Side-chain changes in a nanobody designed against ribosomal protein uS15

The site considered here on bacterial small ribosomal subunit protein uS15 poses a problem of mixed chemistry. Its helices and C-terminal tail place glutamates, many arginines and patches of nonpolar side chains close together, so a binder has to cover greasy surface while accommodating charges of both signs. The binder is a nanobody (VHH). All structures and outcomes are computed rather than measured, with each effect inferred by comparing how favorably the predicted interfaces are rated.

Target sequence: MALEKEEKSQIINNYQLHETDTGSPEVQVALLTERINQLIEHLRVHIHDHHSRRGLLKLVGRRRRLLNYLQSKDRERYRKVINSLGLRR

Starting nanobody: QVQLQESGGGLVAAGGSLRLSCAASGNLDSFATLGWYRQAPGKERELVASIRPIGVTRYADSVKGRFTISRDNAKNTVYLAMASLKPEDTAVYYCAAREKGDVYYTYPGTLGTSYWGQGTQVTVSS

A model of the two together, with the target as the first chain:
Amino acid sequence: MALEKEEKSQIINNYQLHETDTGSPEVQVALLTERINQLIEHLRVHIHDHHSRRGLLKLVGRRRRLLNYLQSKDRERYRKVINSLGLRR
Amino acid sequence: QVQLQESGGGLVAAGGSLRLSCAASGNLDSFATLGWYRQAPGKERELVASIRPIGVTRYADSVKGRFTISRDNAKNTVYLAMASLKPEDTAVYYCAAREKGDVYYTYPGTLGTSYWGQGTQVTVSS
């Protein structure tokens, strides 16, 4: 499920390290988390949509790998991003 | 157990405004997402608006520009400000919350518990 332009911009503005940053682990994790949130909202009312369920699992795997990377590089940044995104370790 | 209590529904003329409130028994920061859904007679429940911990919002296309979701953490309350109401907005509106998932979140069947309020009726007359 792709993000709308406004949604993407809100997320980038909240997590970018500087004005031109669109590729940091925080930005990537935040964008994945919003795509995951939207899929979860969809699946709450469309519980038999197997295509969307498979997509959700793929995104969760991608986010997990980025978060593991961030945790190994900078634990404080990791903690801050998971708290702000509503995740638990 | 989290309890959600909606209020603010009622009858309003087309073009009018209402503000729905949803009081939560727990801290709003403990949720991954908070939102409003609605269900009109004979239709499936649909997402109206949702809000994330960092303040990112999402709206159904049919309400964009007319509805605003917000939250007040001090009061543990979520709001839906509805303006320019249309007869098509007539429905029961439900407050919903989803618990935070873990970093290793797996499959939707185990994704954080979802809580629903009992609903509040909004009726928009022509």

Residues are numbered sequentially along each chain, not by an antibody scheme, and belong to the nanobody unless assigned to the target. At the start, CDR2 lies over target Glu34 and Glu41, while CDR3 stretches from target Ile40 and Arg44 to the tail around target Arg88. Each design is made from the working design, the best one up to that point.

The first design changes Tyr107 to Asn in CDR3, and predicted binding is essentially unchanged. The tyrosine hydrogen-bonds to target Arg53 and rests against target Leu57, whereas asparagine finds no lasting partner. New contacts elsewhere, from Val103 to target Ile82 and from Tyr104 to target Gln71, may offset the loss. The starting sequence remains the working design.

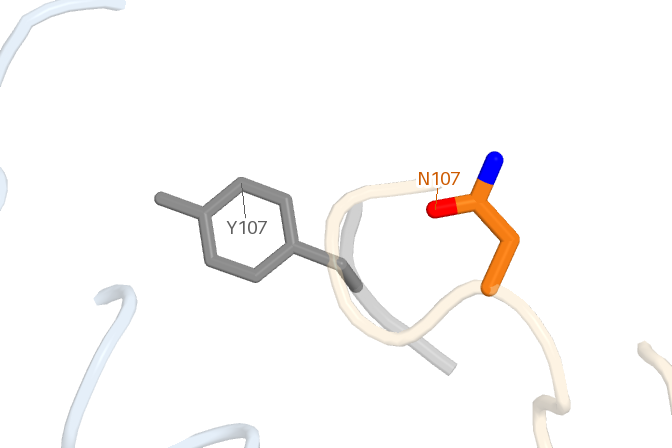
Tyr107 to Asn in superposition, with the old side chain gray and the new one orange; target residues, blue in close-ups, are too distant to appear here. Throughout, dashed lines are the polar contacts of just the one model drawn; the text goes by what most predictions agree on, which may be fewer bonds.

Changing Ile54 to Lys in CDR2 is expected to help. Isoleucine lies against target Asn14, Tyr15 and Ser84. Lysine keeps these neighbors and adds a hydrogen bond to the backbone of target Asn14, while nearby Val56 gains contact with target Ile11. Its methylene chain probably stands in for the nonpolar isoleucine while delivering an amine to the carbonyl. Lys54 enters the working design.

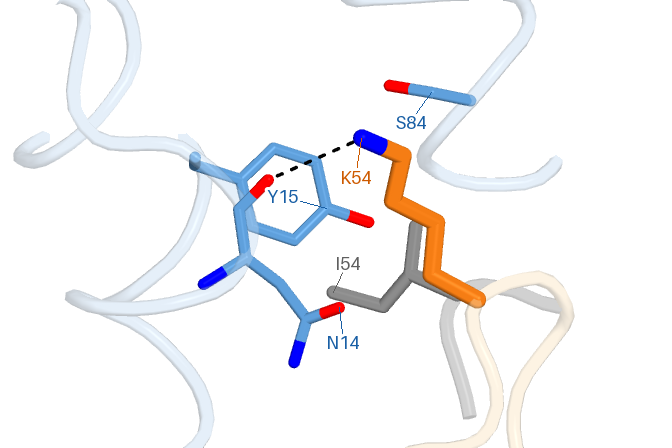
Ile54 to Lys, with target Asn14, Tyr15 and Ser84.

With Val103 to Ala and Tyr104 to Phe together in CDR3, predicted binding is improved. Residue 103 gives up target Leu67 but keeps its main-chain hydrogen bond to target Arg88. Ring 104 loses its hydrogen bond to target Gln71 and settles among target Leu67, Asn68, Gln71 and Tyr78, and Thr106 now meets target Arg64. A smaller neighbor may let the less polar ring reach this partly nonpolar patch, though neither change is tested alone. Both are carried forward.

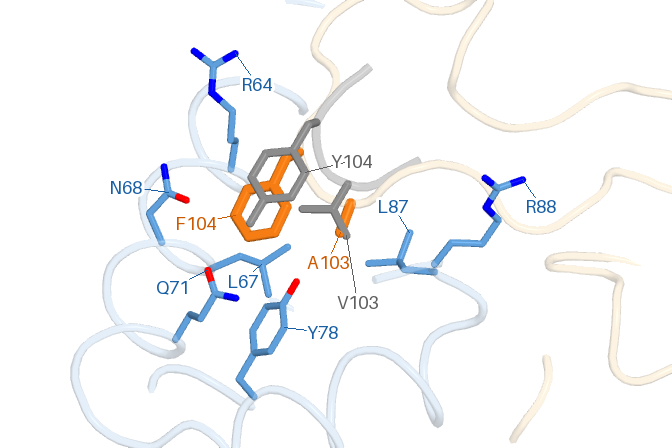
Val103 to Ala and Tyr104 to Phe, with target Leu67, Asn68, Gln71, Tyr78 and Arg88.

The next design combines Ala103 to Ile, Phe104 to Met and Thr106 to Asp, and predicted binding is greatly reduced. Residues 103 and 104 now only graze the target, and Asp106 has no stable contact despite the opposite charge of target Arg64, which threonine touched. The main-chain bonds from residues 101 and 103 to target Arg88 also disappear. The loop seems to have come away from the tail, but no single change can be blamed, and none is kept.

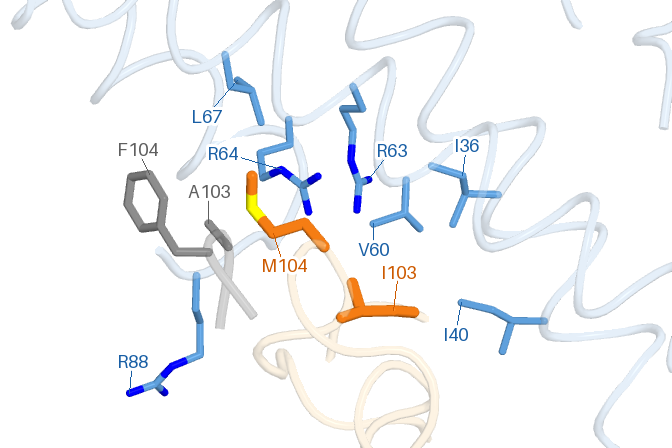
Ala103 to Ile and Phe104 to Met in superposition, with target Val60, Arg63, Arg64, Leu67 and Arg88.

Back in CDR2, Lys54 to Ser is expected to hurt. Serine loses the hydrogen bond to the backbone of target Asn14 and only brushes target Tyr15 and Ser84. Taken with the isoleucine result, this suggests that the position benefits from both length and a donor at the tip. Lysine stays.

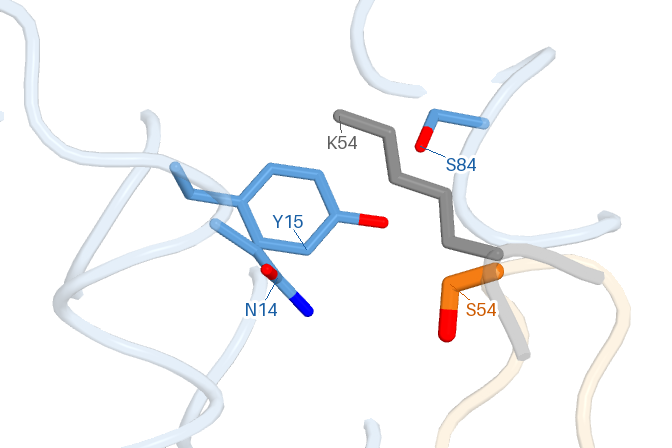
Lys54 to Ser, with target Asn14, Tyr15 and Ser84.

Changing Lys100 to Gln in CDR3 sharply reduces predicted binding. Glutamine still lies against target Gly86 and even adds target Leu87, so the local contacts do not explain the result. Farther away, Thr57, Phe104 and Thr106 lose their respective contacts with target Gln10, Gln71 and Arg64. The positive charge may matter to how the loop sits, and the working design retains it.

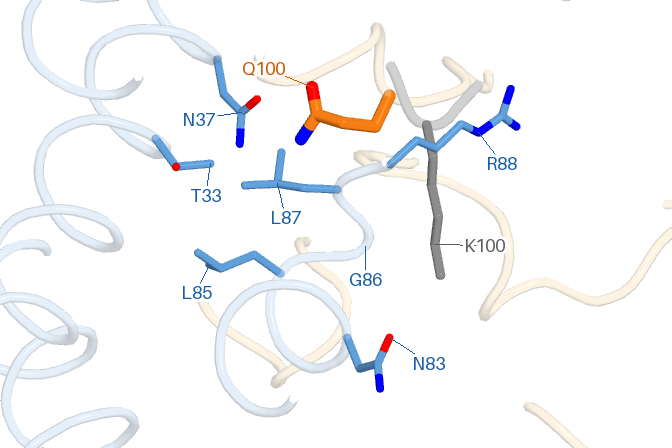
Lys100 to Gln, with target Leu85, Gly86, Leu87 and Arg88.

At the base of CDR3, Ala96 to Gly is expected to hurt considerably. Either residue makes only marginal contact with target Arg44, yet with glycine, Val56 and Thr57 let go of target Ile11 and Gln10. Removing a methyl group frees the backbone and can leave a cavity, so alanine probably acts by supporting the nanobody's own structure. The change is dropped.

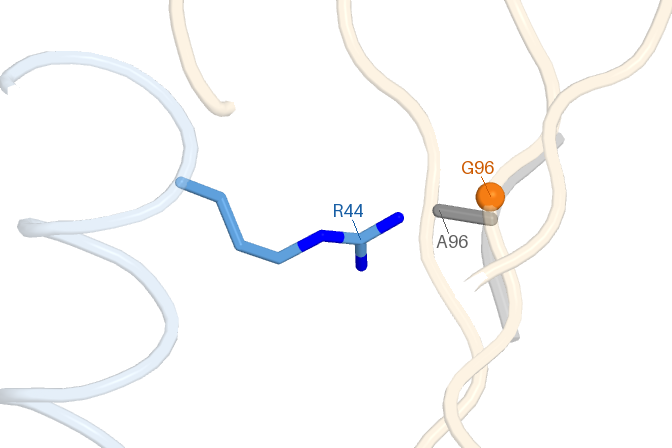
Ala96 to Gly, with target Arg44.

When Gly101 to Ser, Phe104 to Tyr and Leu111 to Asp are made together, predicted binding is much reduced. Ser101 preserves the main-chain bond to target Arg88, and Tyr104 hydrogen-bonds to target Gln71 and Tyr78 but leaves target Leu67. Asp111 loses target Leu56 and remains against target Ile40. Holding a carboxylate on a nonpolar side chain is a plausible cost, although the other changes may contribute. The working design stays as it is.

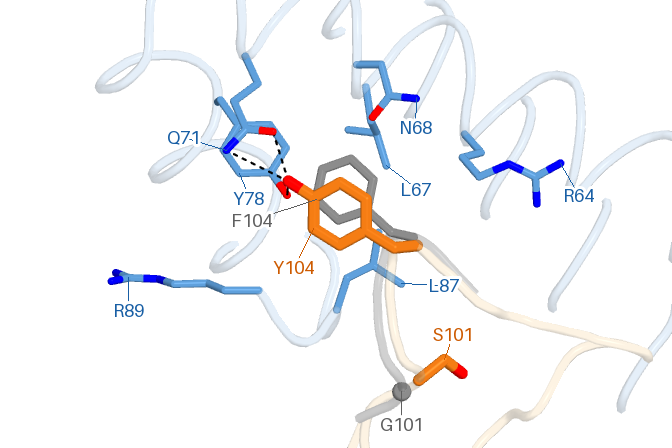
Gly101 to Ser and Phe104 to Tyr, with target Leu67, Gln71, Tyr78 and Arg89.

Ala97 to Tyr, near the start of CDR3, brings a large reduction in predicted binding. Alanine hydrogen-bonds to target Arg44 through its backbone. The tyrosine design cannot be placed reliably on the target, so its contacts are unknown. There may be no room for a ring at the foot of the loop, and Ala97 is retained.

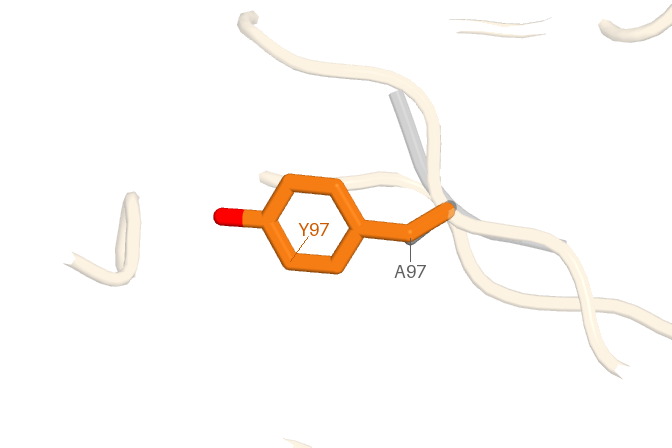
Ala97 to Tyr, overlaid on the working design's pose, with no target residue drawn.

Pairing Arg52 to Glu in CDR2 with Asp102 to Glu in CDR3 is expected to hurt severely. Arg52 forms salt bridges with target Glu34 and Glu41, whereas Asp102 only skims target Arg88 and Arg89. No dependable pose emerges for the new design. Putting a negative charge between target glutamates is the likelier cause, though the pair does not isolate it. Both changes are discarded.

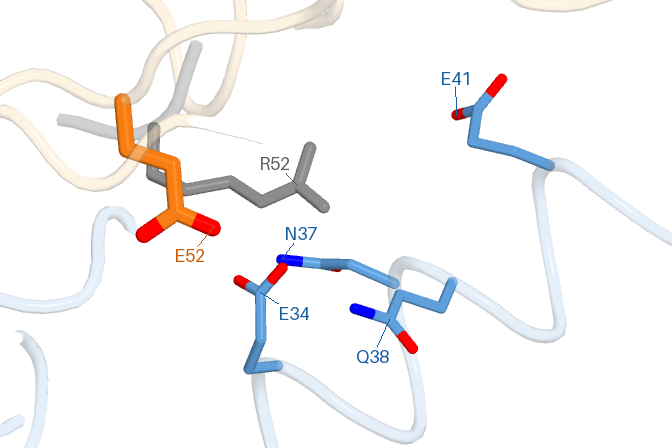
Arg52 to Glu, with target Glu34, Asn37, Gln38 and Glu41.

For Ser50 to Thr in CDR2, predicted binding is strongly reduced. Serine hydrogen-bonds to target Glu41, while threonine touches it without making that bond. Framework Leu47 also loses target Glu41, and Val56 and Thr57 lose target Ile11 and Gln10. The extra methyl group may misalign the hydroxyl in a tight space, and a new salt bridge from Arg58 to target Glu7 apparently does not compensate. Serine is kept.

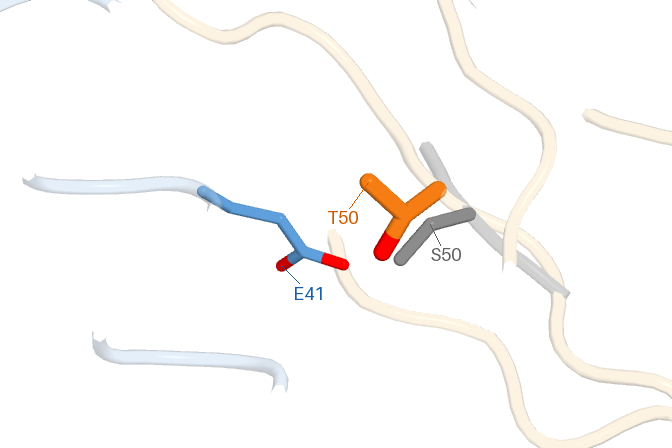
Ser50 to Thr, with target Glu41.

A design with Phe104 to Tyr and Pro108 to Arg has reduced predicted binding. The tyrosine keeps most of the ring's neighbors and hydrogen-bonds to target Gln71 and Tyr78. Proline rests on target Leu57, but arginine finds no consistent partner, and Leu111 loses target Leu56. Lost loop rigidity, added positive charge near a basic surface, or burial of the hydroxyl could each be responsible. Neither change is adopted.

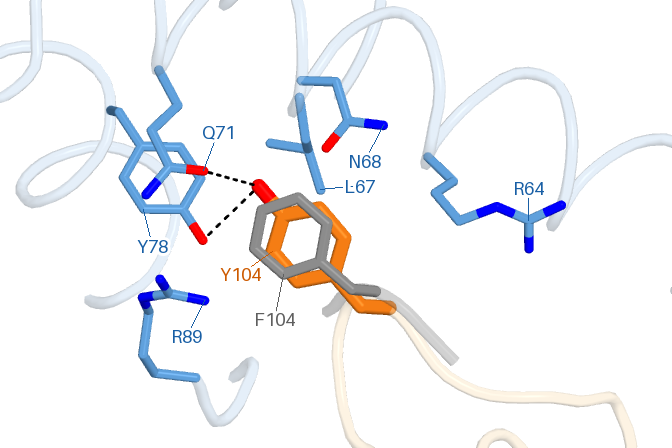
Phe104 to Tyr, with target Arg64, Leu67, Asn68, Gln71 and Tyr78.

Together, Ala103 to Trp, Phe104 to Leu and Ser114 to Trp in CDR3 are expected to help. Trp103 keeps the main-chain bond to target Arg88, hydrogen-bonds to target Tyr78 and spreads over target Arg64, Leu67, Asn68, Leu87 and Arg89. It takes over much of the phenylalanine's patch, leaving Leu104 against target Arg64 and Arg89. Where Ser114 hardly reaches target Arg44, Trp114 lies on both that residue and target Ile40, a setting that suits an indole, which can pair with aliphatic and guanidinium groups alike. Tyr107 also takes up target Ile40 and Leu56 from Leu111. The changes enter the working design as a set, with their separate contributions unresolved.

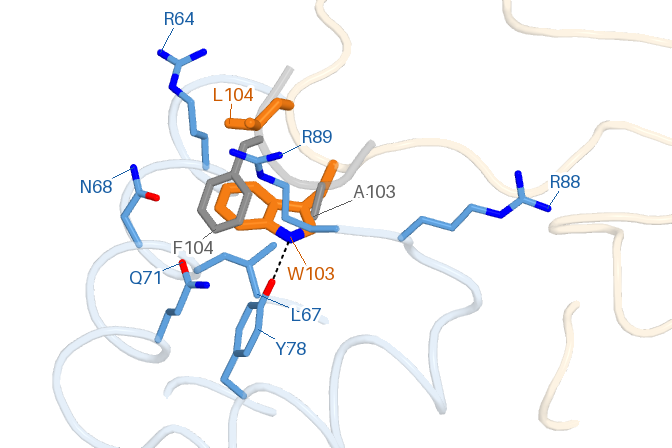
Ala103 to Trp and Phe104 to Leu, with target Arg64, Leu67, Tyr78, Arg88 and Arg89.

Gly101 to Gln with Thr106 to Gly leaves predicted binding about the same. Residue 101 bonds to target Arg88 through main-chain atoms, which glutamine supplies as well as glycine. Residue 106 is now peripheral, making only glancing contact near target Arg64 in either form. The changes are not carried forward.

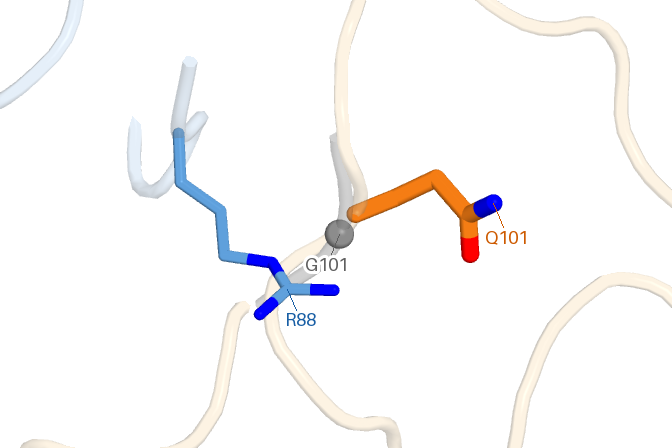
Gly101 to Gln, with target Arg88.

Combining Gly101 to Gln, Trp103 to Ala and Thr106 to Gly is expected to make little difference. Alanine gives up most of the indole's contacts but touches target Ile82 and Leu87 and holds the main-chain bond to target Arg88. Leu104 shifts from the target arginines onto target Leu67 and Tyr78, which suggests that either residue 103 or 104 can cover this patch. The working design keeps Trp103 and takes none of these changes.

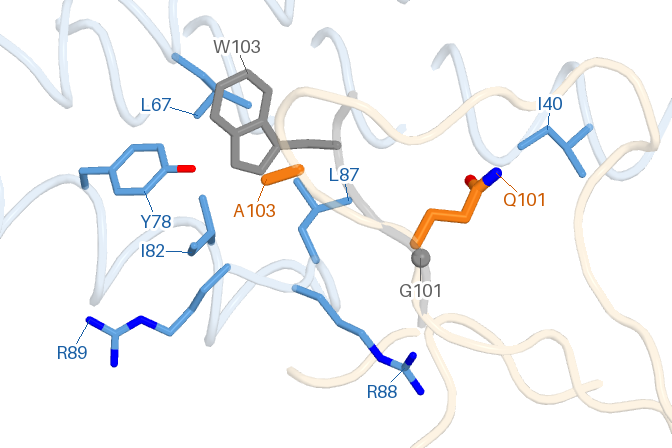
Gly101 to Gln and Trp103 to Ala, with target Leu67, Tyr78, Ile82, Leu87 and Arg88.

With Arg52 to Asn alone, predicted binding is greatly reduced. The short, neutral amide scarcely reaches target Glu34, and the salt bridges to target Glu34 and Glu41 vanish along with the contact to target Asn37. Val56 and Thr57 also disengage from target Gln10 and Ile11. Arginine's charge and reach thus appear important even when no repulsion is introduced, and it is retained.

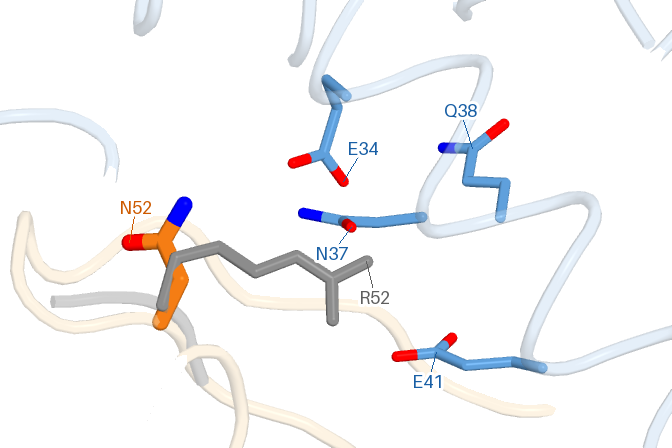
Arg52 to Asn, with target Glu34, Asn37, Gln38 and Glu41.

Another design makes Gly101 to Gln and Trp103 to Ala while leaving Thr106 in place, and predicted binding is effectively unchanged. The main-chain bonds to target Arg88 persist, and Leu104 again moves onto target Leu67. Leu111 replaces Tyr107 against target Ile40. The loop seems able to redistribute its nonpolar contacts at little cost, and the working design stands.

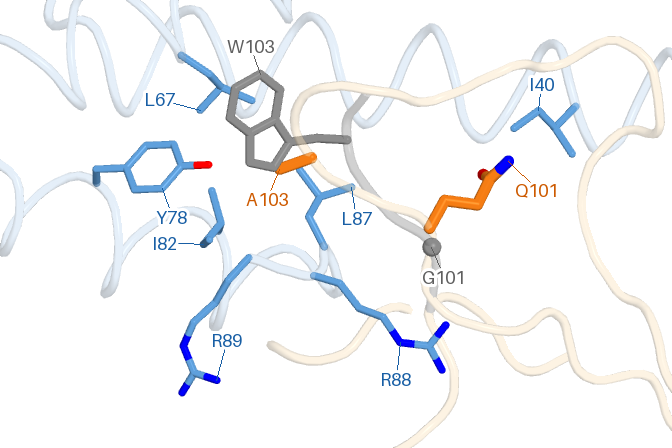
Gly101 to Gln and Trp103 to Ala, with target Ile40, Leu67, Tyr78, Leu87 and Arg88.

Thr33 to Ser in CDR1, together with Thr106 to Gly, has no appreciable effect on predicted binding. Residue 33 is at the fringe of target Glu41 before and after, and residue 106 trades faint contact with target Leu57 and Arg64 for faint contact with target Val60. Neither threonine appears to carry much of this interface. The changes are set aside.

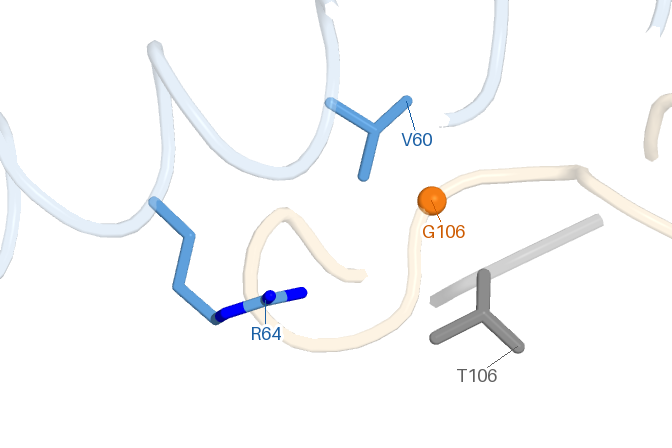
Thr106 to Gly, with target Val60 and Arg64.

The combination of Ser50 to Ala, Val56 to Gly and Asp102 to Tyr is expected to hurt greatly. It removes the hydroxyl that bonds to target Glu41 and the side chain that covers target Gln10 and Ile11, and it replaces an acid near target Arg88 and Arg89. The resulting pose is too uncertain to interpret. The outcome fits the sensitivity of position 50 to threonine, but any of the changes could contribute, and all are rejected.

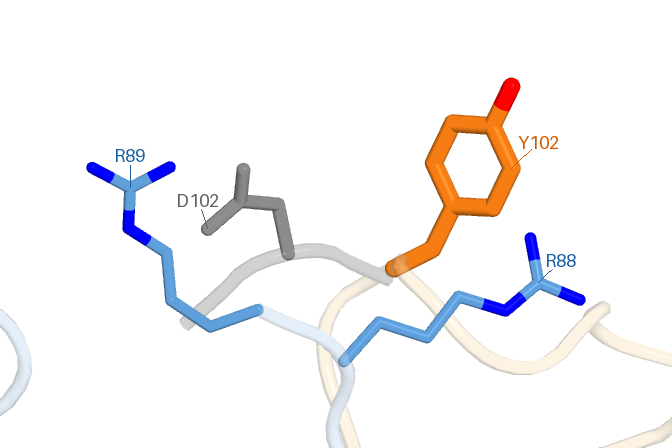
Asp102 to Tyr, overlaid on the working design's pose, with target Arg88 and Arg89.

The best design overall differs from the start by Ile54 to Lys, Val103 to Trp, Tyr104 to Leu and Ser114 to Trp. Its predicted binding is greatly improved over the starting nanobody, and its interface is modelled with confidence.

Final nanobody: QVQLQESGGGLVAAGGSLRLSCAASGNLDSFATLGWYRQAPGKERELVASIRPKGVTRYADSVKGRFTISRDNAKNTVYLAMASLKPEDTAVYYCAAREKGDWLYTYPGTLGTWYWGQGTQVTVSS

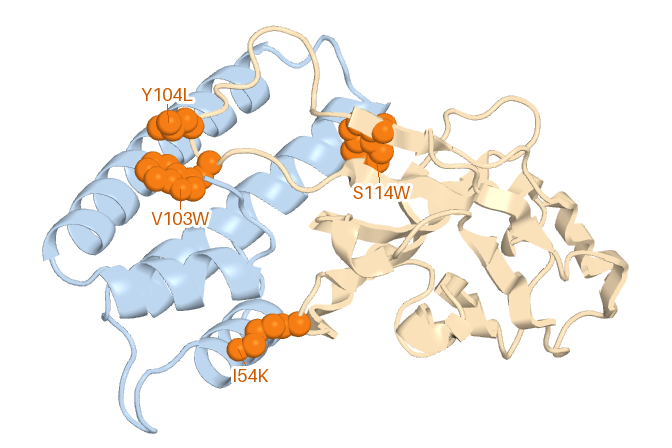
The final complex, with the target pale blue, the nanobody pale orange and the side chains that differ from the start as orange spheres.

Against this target, the predictions favor a closely matched polar CDR2. Arg52 bridges target Glu34 and Glu41, with the small Ser50 hydroxyl and Arg58 also engaging target Glu41. Position 54 does best with a long donor such as lysine that reaches the backbone of target Asn14, while Val56 and Thr57 cover target Gln10 and Ile11. In CDR3, the predictions favor main-chain pairing of residues 101 and 103 with target Arg88, and a nonpolar side chain from either 103 or 104 against target Leu67. Tryptophan at 103 appears dispensable when Leu104 and Trp114 are present. Trp114 on target Ile40 and Arg44 belongs to the best combination, although it is never tested alone.

The predictions disfavor shortening and neutralizing Arg52 or Lys54, branching at Ser50, glutamine in place of Lys100, and glycine at 96 or tyrosine at 97, where alanines probably support the loop. With less certainty, because the changes come in groups, they also disfavor charged residues at positions 108 and 111, which face nonpolar target surface. Ser33, Gln101, Gly106 and, in the starting design, Asn107 are tolerated but bring no predicted gain.